# A two-helix minibinder against PTS subunit IIA

A phenylalanine sits midway along a helix of the target, amid a strip of hydrophobic side chains bordered by charged ones. The protein is the PTS lactose/cellobiose transporter subunit IIA from Faecalibacterium, and a 63-residue minibinder lays two helices along this strip. None of the binders here has been made or assayed, so every structure and outcome is a prediction.

Target sequence: MTEEQLQETITEIAFEIIANVGTARGMYIEAIQEAKAGNFDQAAQLLKDGKEAFVQGHHSHVDLLEWQGQGLTWKTNIYLMHAEDQLMAADAFETIATEFIEVHKELQELKAKL

Starting binder: SREELKEDAEQAERFADRIEDLVREAFEFGGHSGPDSRRRYAYAMRALRRIRRAIRAFQEALQ

The predicted pose of the binder on its target:
Amino acid sequence: MTEEQLQETITEIAFEIIANVGTARGMYIEAIQEAKAGNFDQAAQLLKDGKEAFVQGHHSHVDLLEWQGQGLTWKTNIYLMHAEDQLMAADAFETIATEFIEVHKELQELKAKL
Amino acid sequence: SREELKEDAEQAERFADRIEDLVREAFEFGGHSGPDSRRRYAYAMRALRRIRRAIRAFQEALQ
Repeated sequence: MTEEQLQETITEIAFEIIANVGTARGMYIEAIQEAKAGNFDQAAQLLKDGKEAFVQGHHSHVDLLEWQGQGLTWKTNIYLMHAEDQLMAADAFETIATEFIEVHKELQELKAKL
Repeated sequence: SREELKEDAEQAERFADRIEDLVREAFEFGGHSGPDSRRRYAYAMRALRRIRRAIRAFQEALQ
């Protein structure tokens, strides 16, 4: 496989990662909004669906990690760097959304005692 | 882009600040009612600490 062919394949994988983790992040943000509205069942479903989308993007990235583990190397690919930043962001937002949902539940209960 | 991700982190931090104020107001206005309210307040504050830790880790990874 030539460096040019490898770069084309990596770029295609990078865009697949970006699309899937972008979907995940959008669902996590929507889950926060549903929790603000008191729709905690819908928020939980969005979080679950976002995790499923994230797994799809992560699987594409794992293929590249396996190639590196077999000793395959490539020149820096800016689309892959962006995809890896997006993976990290989606992973962080899963945690953030999970905790925001819990805080909104507690806020609603505290307000109910007023 | 990394700039968009940095903006997302800042937005999440502002959301955390805002909801923390609301939680404190609800707890204080309720007169610190009973063990259940104290437990909920403490849990909310621990969850907010975890949110801020996640934001900071994310911001550091973007450096």

That phenylalanine is the target's F100. Each step edits the best design so far, initially the starting binder, and is compared with it.

## The charged border and the target's C-terminal end

Step 1. What happens when D36S and R50S put serines into the binder's second helix?

Result: The variant underperforms in silico by a wide margin. Binder D36 and R50 ordinarily form salt bridges with target K113 and E99, respectively, and the edited binder has no reliable placement. Short, neutral serine can replace neither bridge, though the paired edits leave each one's cost unknown.

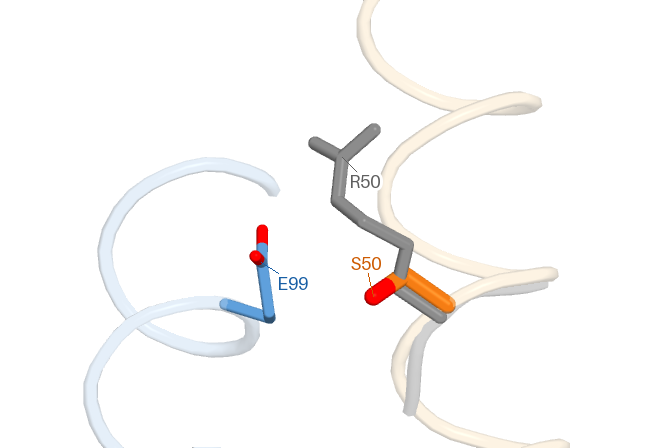
R50S overlaid on the earlier design's pose near target E99, with the old side chain gray, the new one orange and the target blue. Each close-up shows one of several predicted models, with close polar atoms joined by dashes; the text follows the consensus of the predictions, so the two can differ.

Step 2. What does F29Y, an added hydroxyl on the first helix, do?

Result: It underperforms in silico. Binder F29 only grazes target L114, whereas tyrosine rests against it. The closer contact does not explain the decline, and phenylalanine stays.

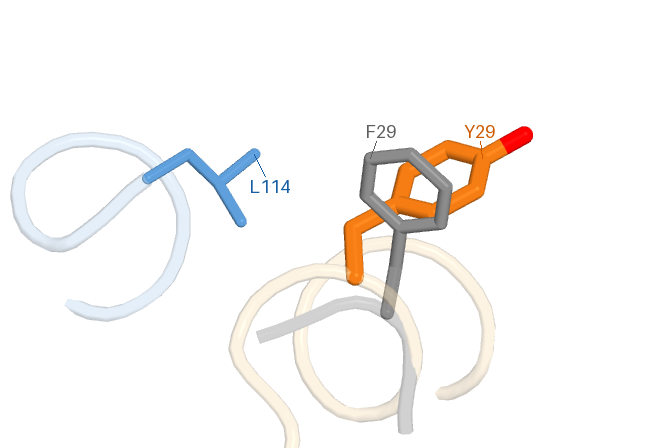
F29Y beside target L114.

Step 3. How does the binder fare with D36V?

Result: In silico it underperforms badly, with no dependable binding arrangement. Valine has no charge to offer target K113, so the lost salt bridge is a likely cause.

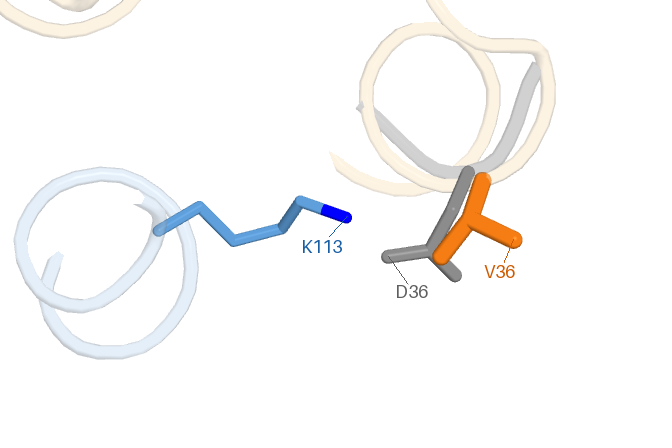
D36V beside target K113.

## The hydrophobic strip and its edges

Step 4. What comes of A26D and I55M, one edit in each helix?

Result: The pair underperforms heavily in silico, and the binder's position becomes uncertain. Binder A26 lies at the fringe of target L107, L110, K111 and L114, while binder I55 rests on target I96. Aspartate may be unwelcome among leucines, or flexible methionine may fit less well than isoleucine.

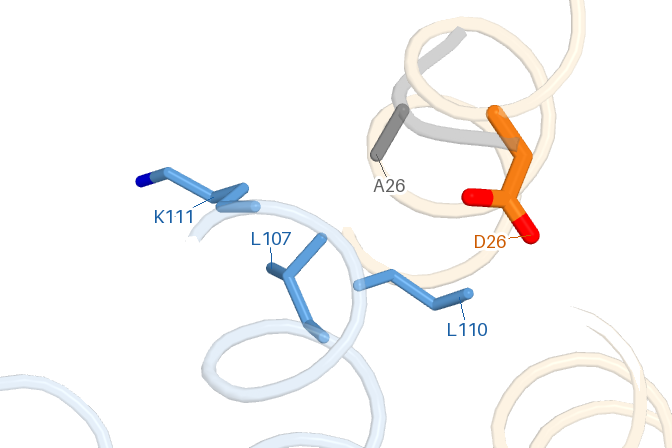
A26D overlaid on the earlier pose, with target L107, L110 and K111.

Step 5. And if R2G accompanies I55W?

Result: This variant greatly underperforms in silico and finds no convincing fit. Glycine removes binder R2's salt bridge to target D85 and tends to loosen helices. Tryptophan may be too large for the space beside target I96. Either edit could be responsible.

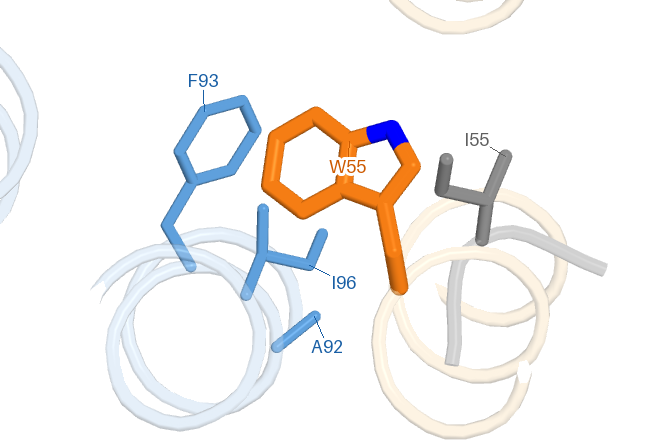
I55W overlaid on the earlier pose, with target A92, F93 and I96.

Step 6. What is the effect of D36I?

Result: The edit underperforms sharply in silico, leaving the complex poorly defined. Like valine, isoleucine is a branched hydrocarbon that cannot pair with the charge of target K113, and its extra carbon apparently offers no compensation.

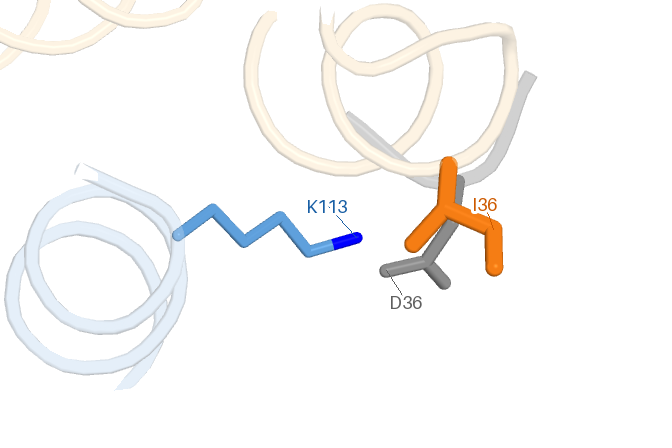
D36I overlaid on the earlier pose, with target K113.

Step 7. How do I19F and S37L work together?

Result: They underperform in silico by a long way, and no trustworthy placement emerges. Binder I19 nestles among target F100, V103, H104 and L107, where a rigid ring may not fit. Leucine, meanwhile, lacks the hydroxyl available to binder S37 for its hydrogen bond to target K113. The two effects cannot be separated.

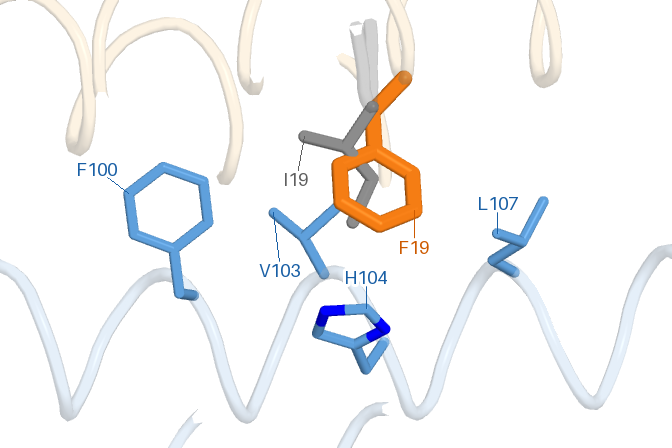
I19F among target F100, V103, H104 and L107.

Step 8. What if D8W removes a charge and I51R adds one?

Result: The combination underperforms severely in silico, without a settled binding mode. Binder D8 forms a salt bridge with target R25 and touches target F93, and tryptophan cannot keep that bridge. Binder I51 lies against target E99 and F100. Arginine might pair with the glutamate, but could also push charge into the hydrophobic strip.

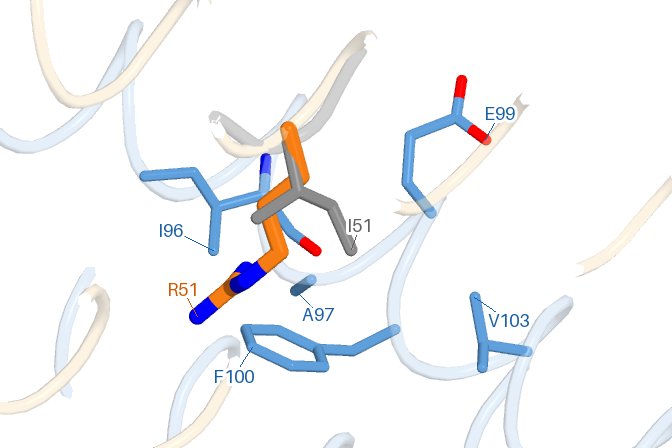
I51R overlaid on the earlier pose, with target I96, A97, E99, F100 and V103.

Step 9. How does A16M, a longer side chain midway along the first helix, compare?

Result: It underperforms by a large margin in silico. Binder A16 sits directly against target F100, and with methionine the binder cannot be placed reliably. The likely reading is that the ring leaves little spare room.

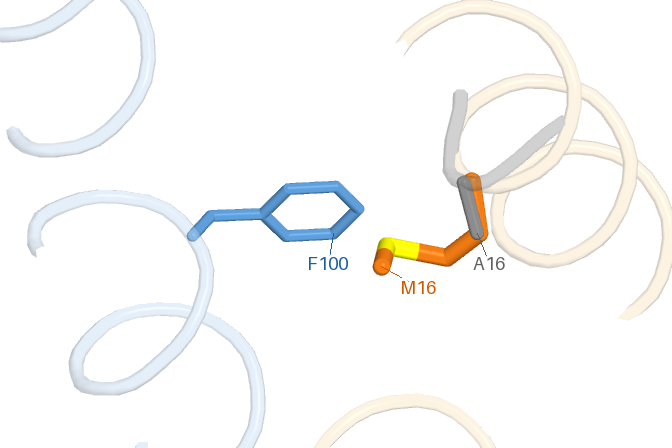
A16M overlaid on the earlier pose, with target F100.

Step 10. What follows from Y41L in the second helix?

Result: In silico, the variant underperforms heavily and loses its defined position. Binder Y41 only brushes target L110, so the contacts do not account for so large an effect.

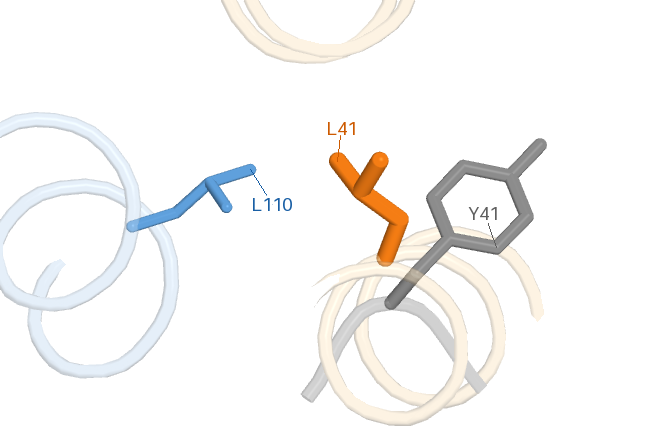
Y41L beside target L110.

Step 11. What about replacing two alanines through A26I and A47E?

Result: Together they underperform greatly in silico, with no clear docking arrangement. Binder A26 just reaches the target's C-terminal leucines and K111, and binder A47 skims target E99 and V103. Isoleucine could crowd the former spot, or the new glutamate could repel E99.

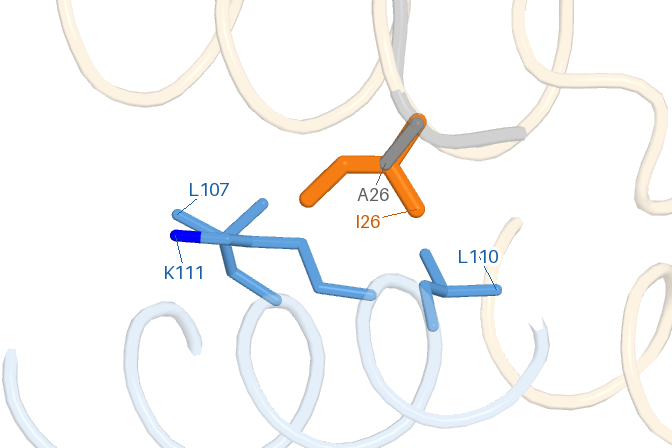
A26I overlaid on the earlier pose, with target L107, L110 and K111.

## The two ends and the flanks of the interface

Step 12. What does D36N, which swaps an acid for its amide, change?

Result: It underperforms badly in silico, and the placement is again unreliable. Asparagine keeps roughly the shape of aspartate but cannot form the salt bridge with target K113. Taken with valine and isoleucine, it points to the negative charge as what matters here.

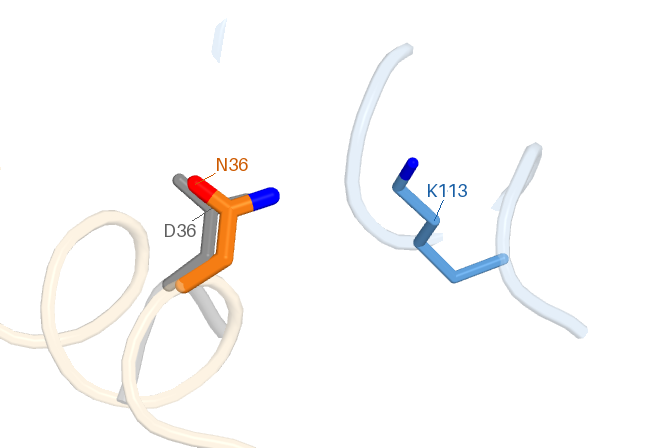
D36N beside target K113.

Step 13. How do F58I and L62F, near the binder's C-terminus, fare?

Result: The pair outperforms the starting binder in silico, and both edits carry forward. Binder F58 lies against target M88, A89 and A92, whereas I58 meets target A92 and F93. Binder position 62 shifts from target M88 to D85. Elsewhere, binder D8 gains target I29, while binder A44 and A61 lose target E106 and M88, respectively. The smaller isoleucine may seat the helix better, but neither edit is tried alone.

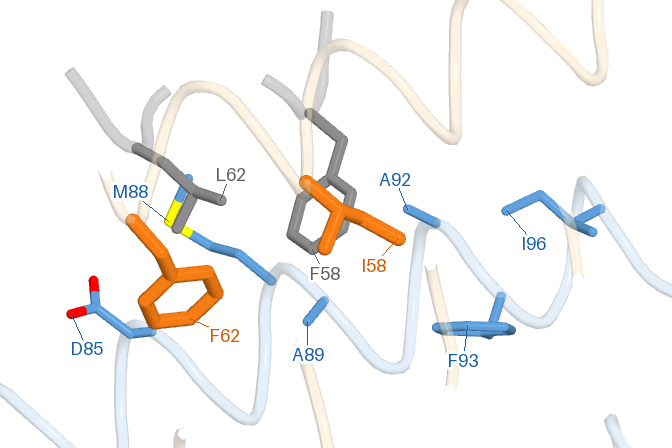
F58I and L62F with target D85, M88, A89, A92, F93 and I96.

Step 14. What happens when F29S takes a ring off the first helix?

Result: The variant roughly matches the best design so far in silico and is not kept. Binder F29 now rests on target L114, and serine does too, while binder A44 regains target E106. The ring seems dispensable in this design.

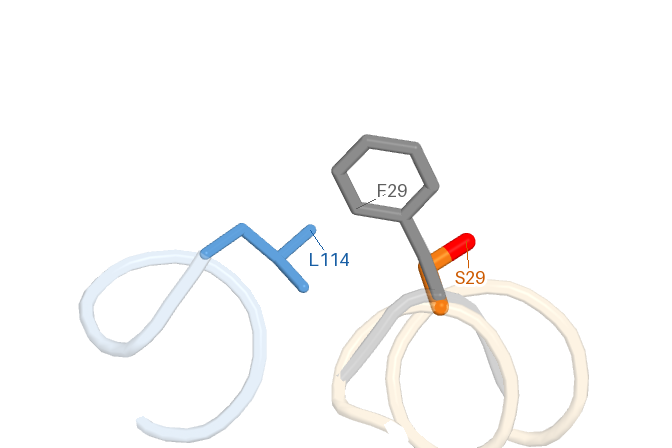
F29S beside target L114.

Step 15. What does the charge reversal R50E do?

Result: It underperforms steeply in silico, with no credible placement. Binder R50 lies along target E99 and forms a salt bridge with it. Glutamate would set acid against acid, probably turning attraction into repulsion.

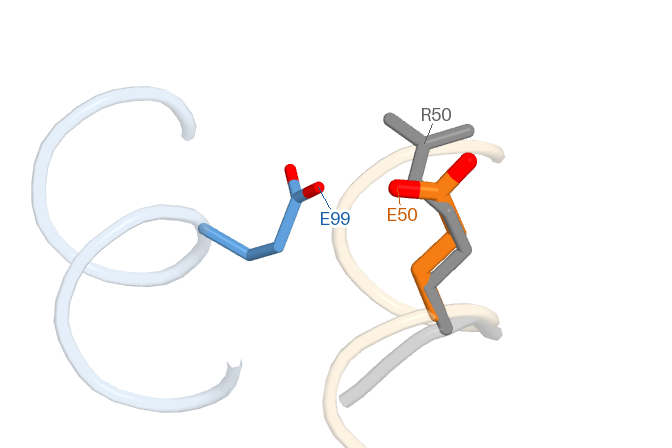
R50E overlaid on the earlier pose, with target E99.

Step 16. And Q11D, an acid in the first helix?

Result: Performance in silico is about level, so glutamine stays. Binder Q11 grazes target I29 and Q33, and aspartate makes no lasting contact. Binder A44, I51 and A54 pick up target E106, I96 and T95, respectively, without evident benefit. Position 11 appears peripheral.

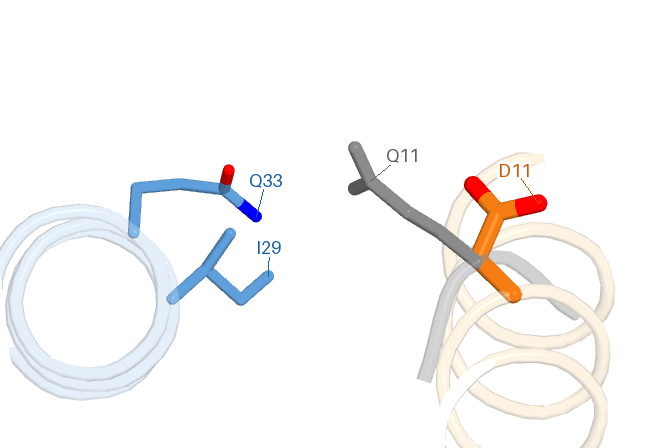
Q11D with target I29 and Q33.

## The middle of the site, around target F100

Step 17. How does the binder respond to F15A?

Result: This edit outperforms the best design so far in silico and is kept. Binder F15 contacts target I32, Q33 and F100, while alanine retains only F100. Binder A12, A44 and I51 gain target F93, E106 and I96, respectively, and binder A16 loses target F100. Removing the bulky ring plausibly lets both helices settle better along the strip.

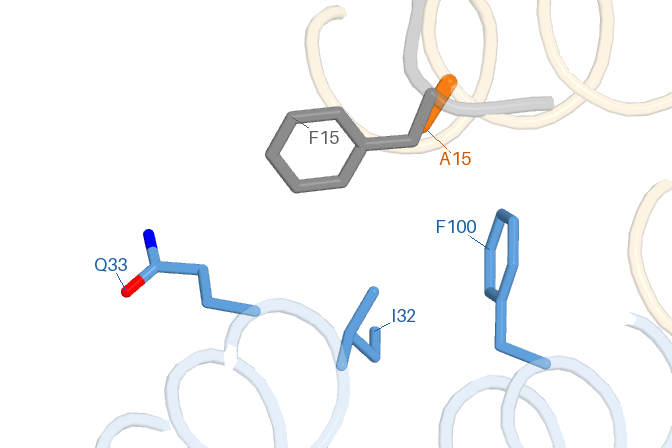
F15A with target I32, Q33 and F100.

Step 18. What comes of L48Y in the second helix?

Result: Tyrosine underperforms leucine by far in silico. Binder L48 rests on target V103, but Y48 meets target I96, E99 and F100, with the whole binder sitting differently. The larger, more polar side chain probably cannot be accommodated in the earlier arrangement.

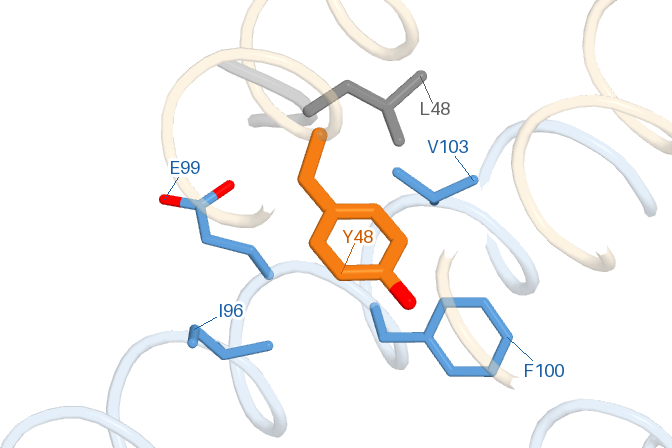
L48Y with target I96, E99, F100 and V103.

Step 19. What do R50K and F62Y do together?

Result: They perform about on a par with the best design so far in silico, and neither is kept. Lysine preserves the contact and salt bridge with target E99, suggesting that either positive side chain serves. Binder position 62 now has no persistent target contact with either ring.

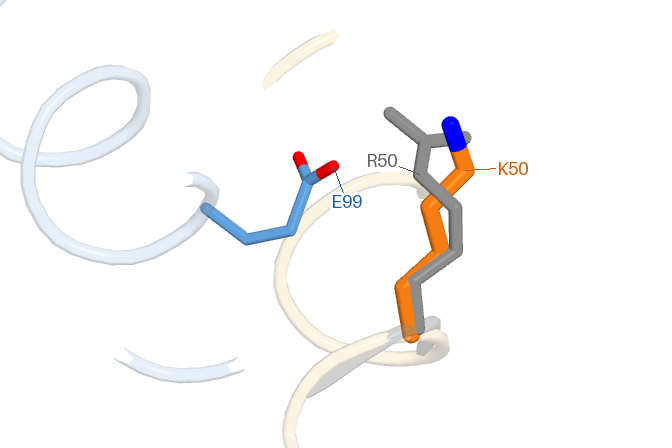
R50K beside target E99.

## The whole interface

The best design overall comes from step 17. It carries F15A, F58I and L62F, far outperforms the starting binder in silico, and has a confidently predicted interface.

Final binder: SREELKEDAEQAERAADRIEDLVREAFEFGGHSGPDSRRRYAYAMRALRRIRRAIRAIQEAFQ

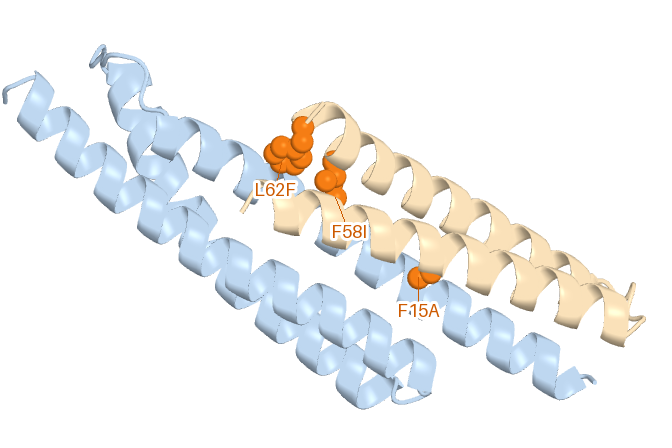
The final complex, with the target pale blue, the binder pale orange and side chains that differ from the start as orange spheres.

What, then, does this target want? Along its hydrophobic strip, the predictions favor aliphatic side chains. Binder I19 meets target F100, V103 and H104, binder L48 meets target V103, binder I51 and I55 cover target I96, and binder I58 lies on target A89, A92 and F93. Near target F100, they favor alanine at binder positions 15 and 16.

At the borders, they favor complementary charges: aspartate at binder position 36 for target K113, and arginine or lysine at position 50 for target E99. The modelled complex also retains salt bridges from binder D8 to target R25 and from binder R40 to target E106, though no step isolates them.

The predictions argue against neutralizing binder D36, placing an acid opposite target E99, or adding bulk at binder positions 15, 16 and 48. They also favor tyrosine over leucine at binder position 41, for reasons the contacts leave open.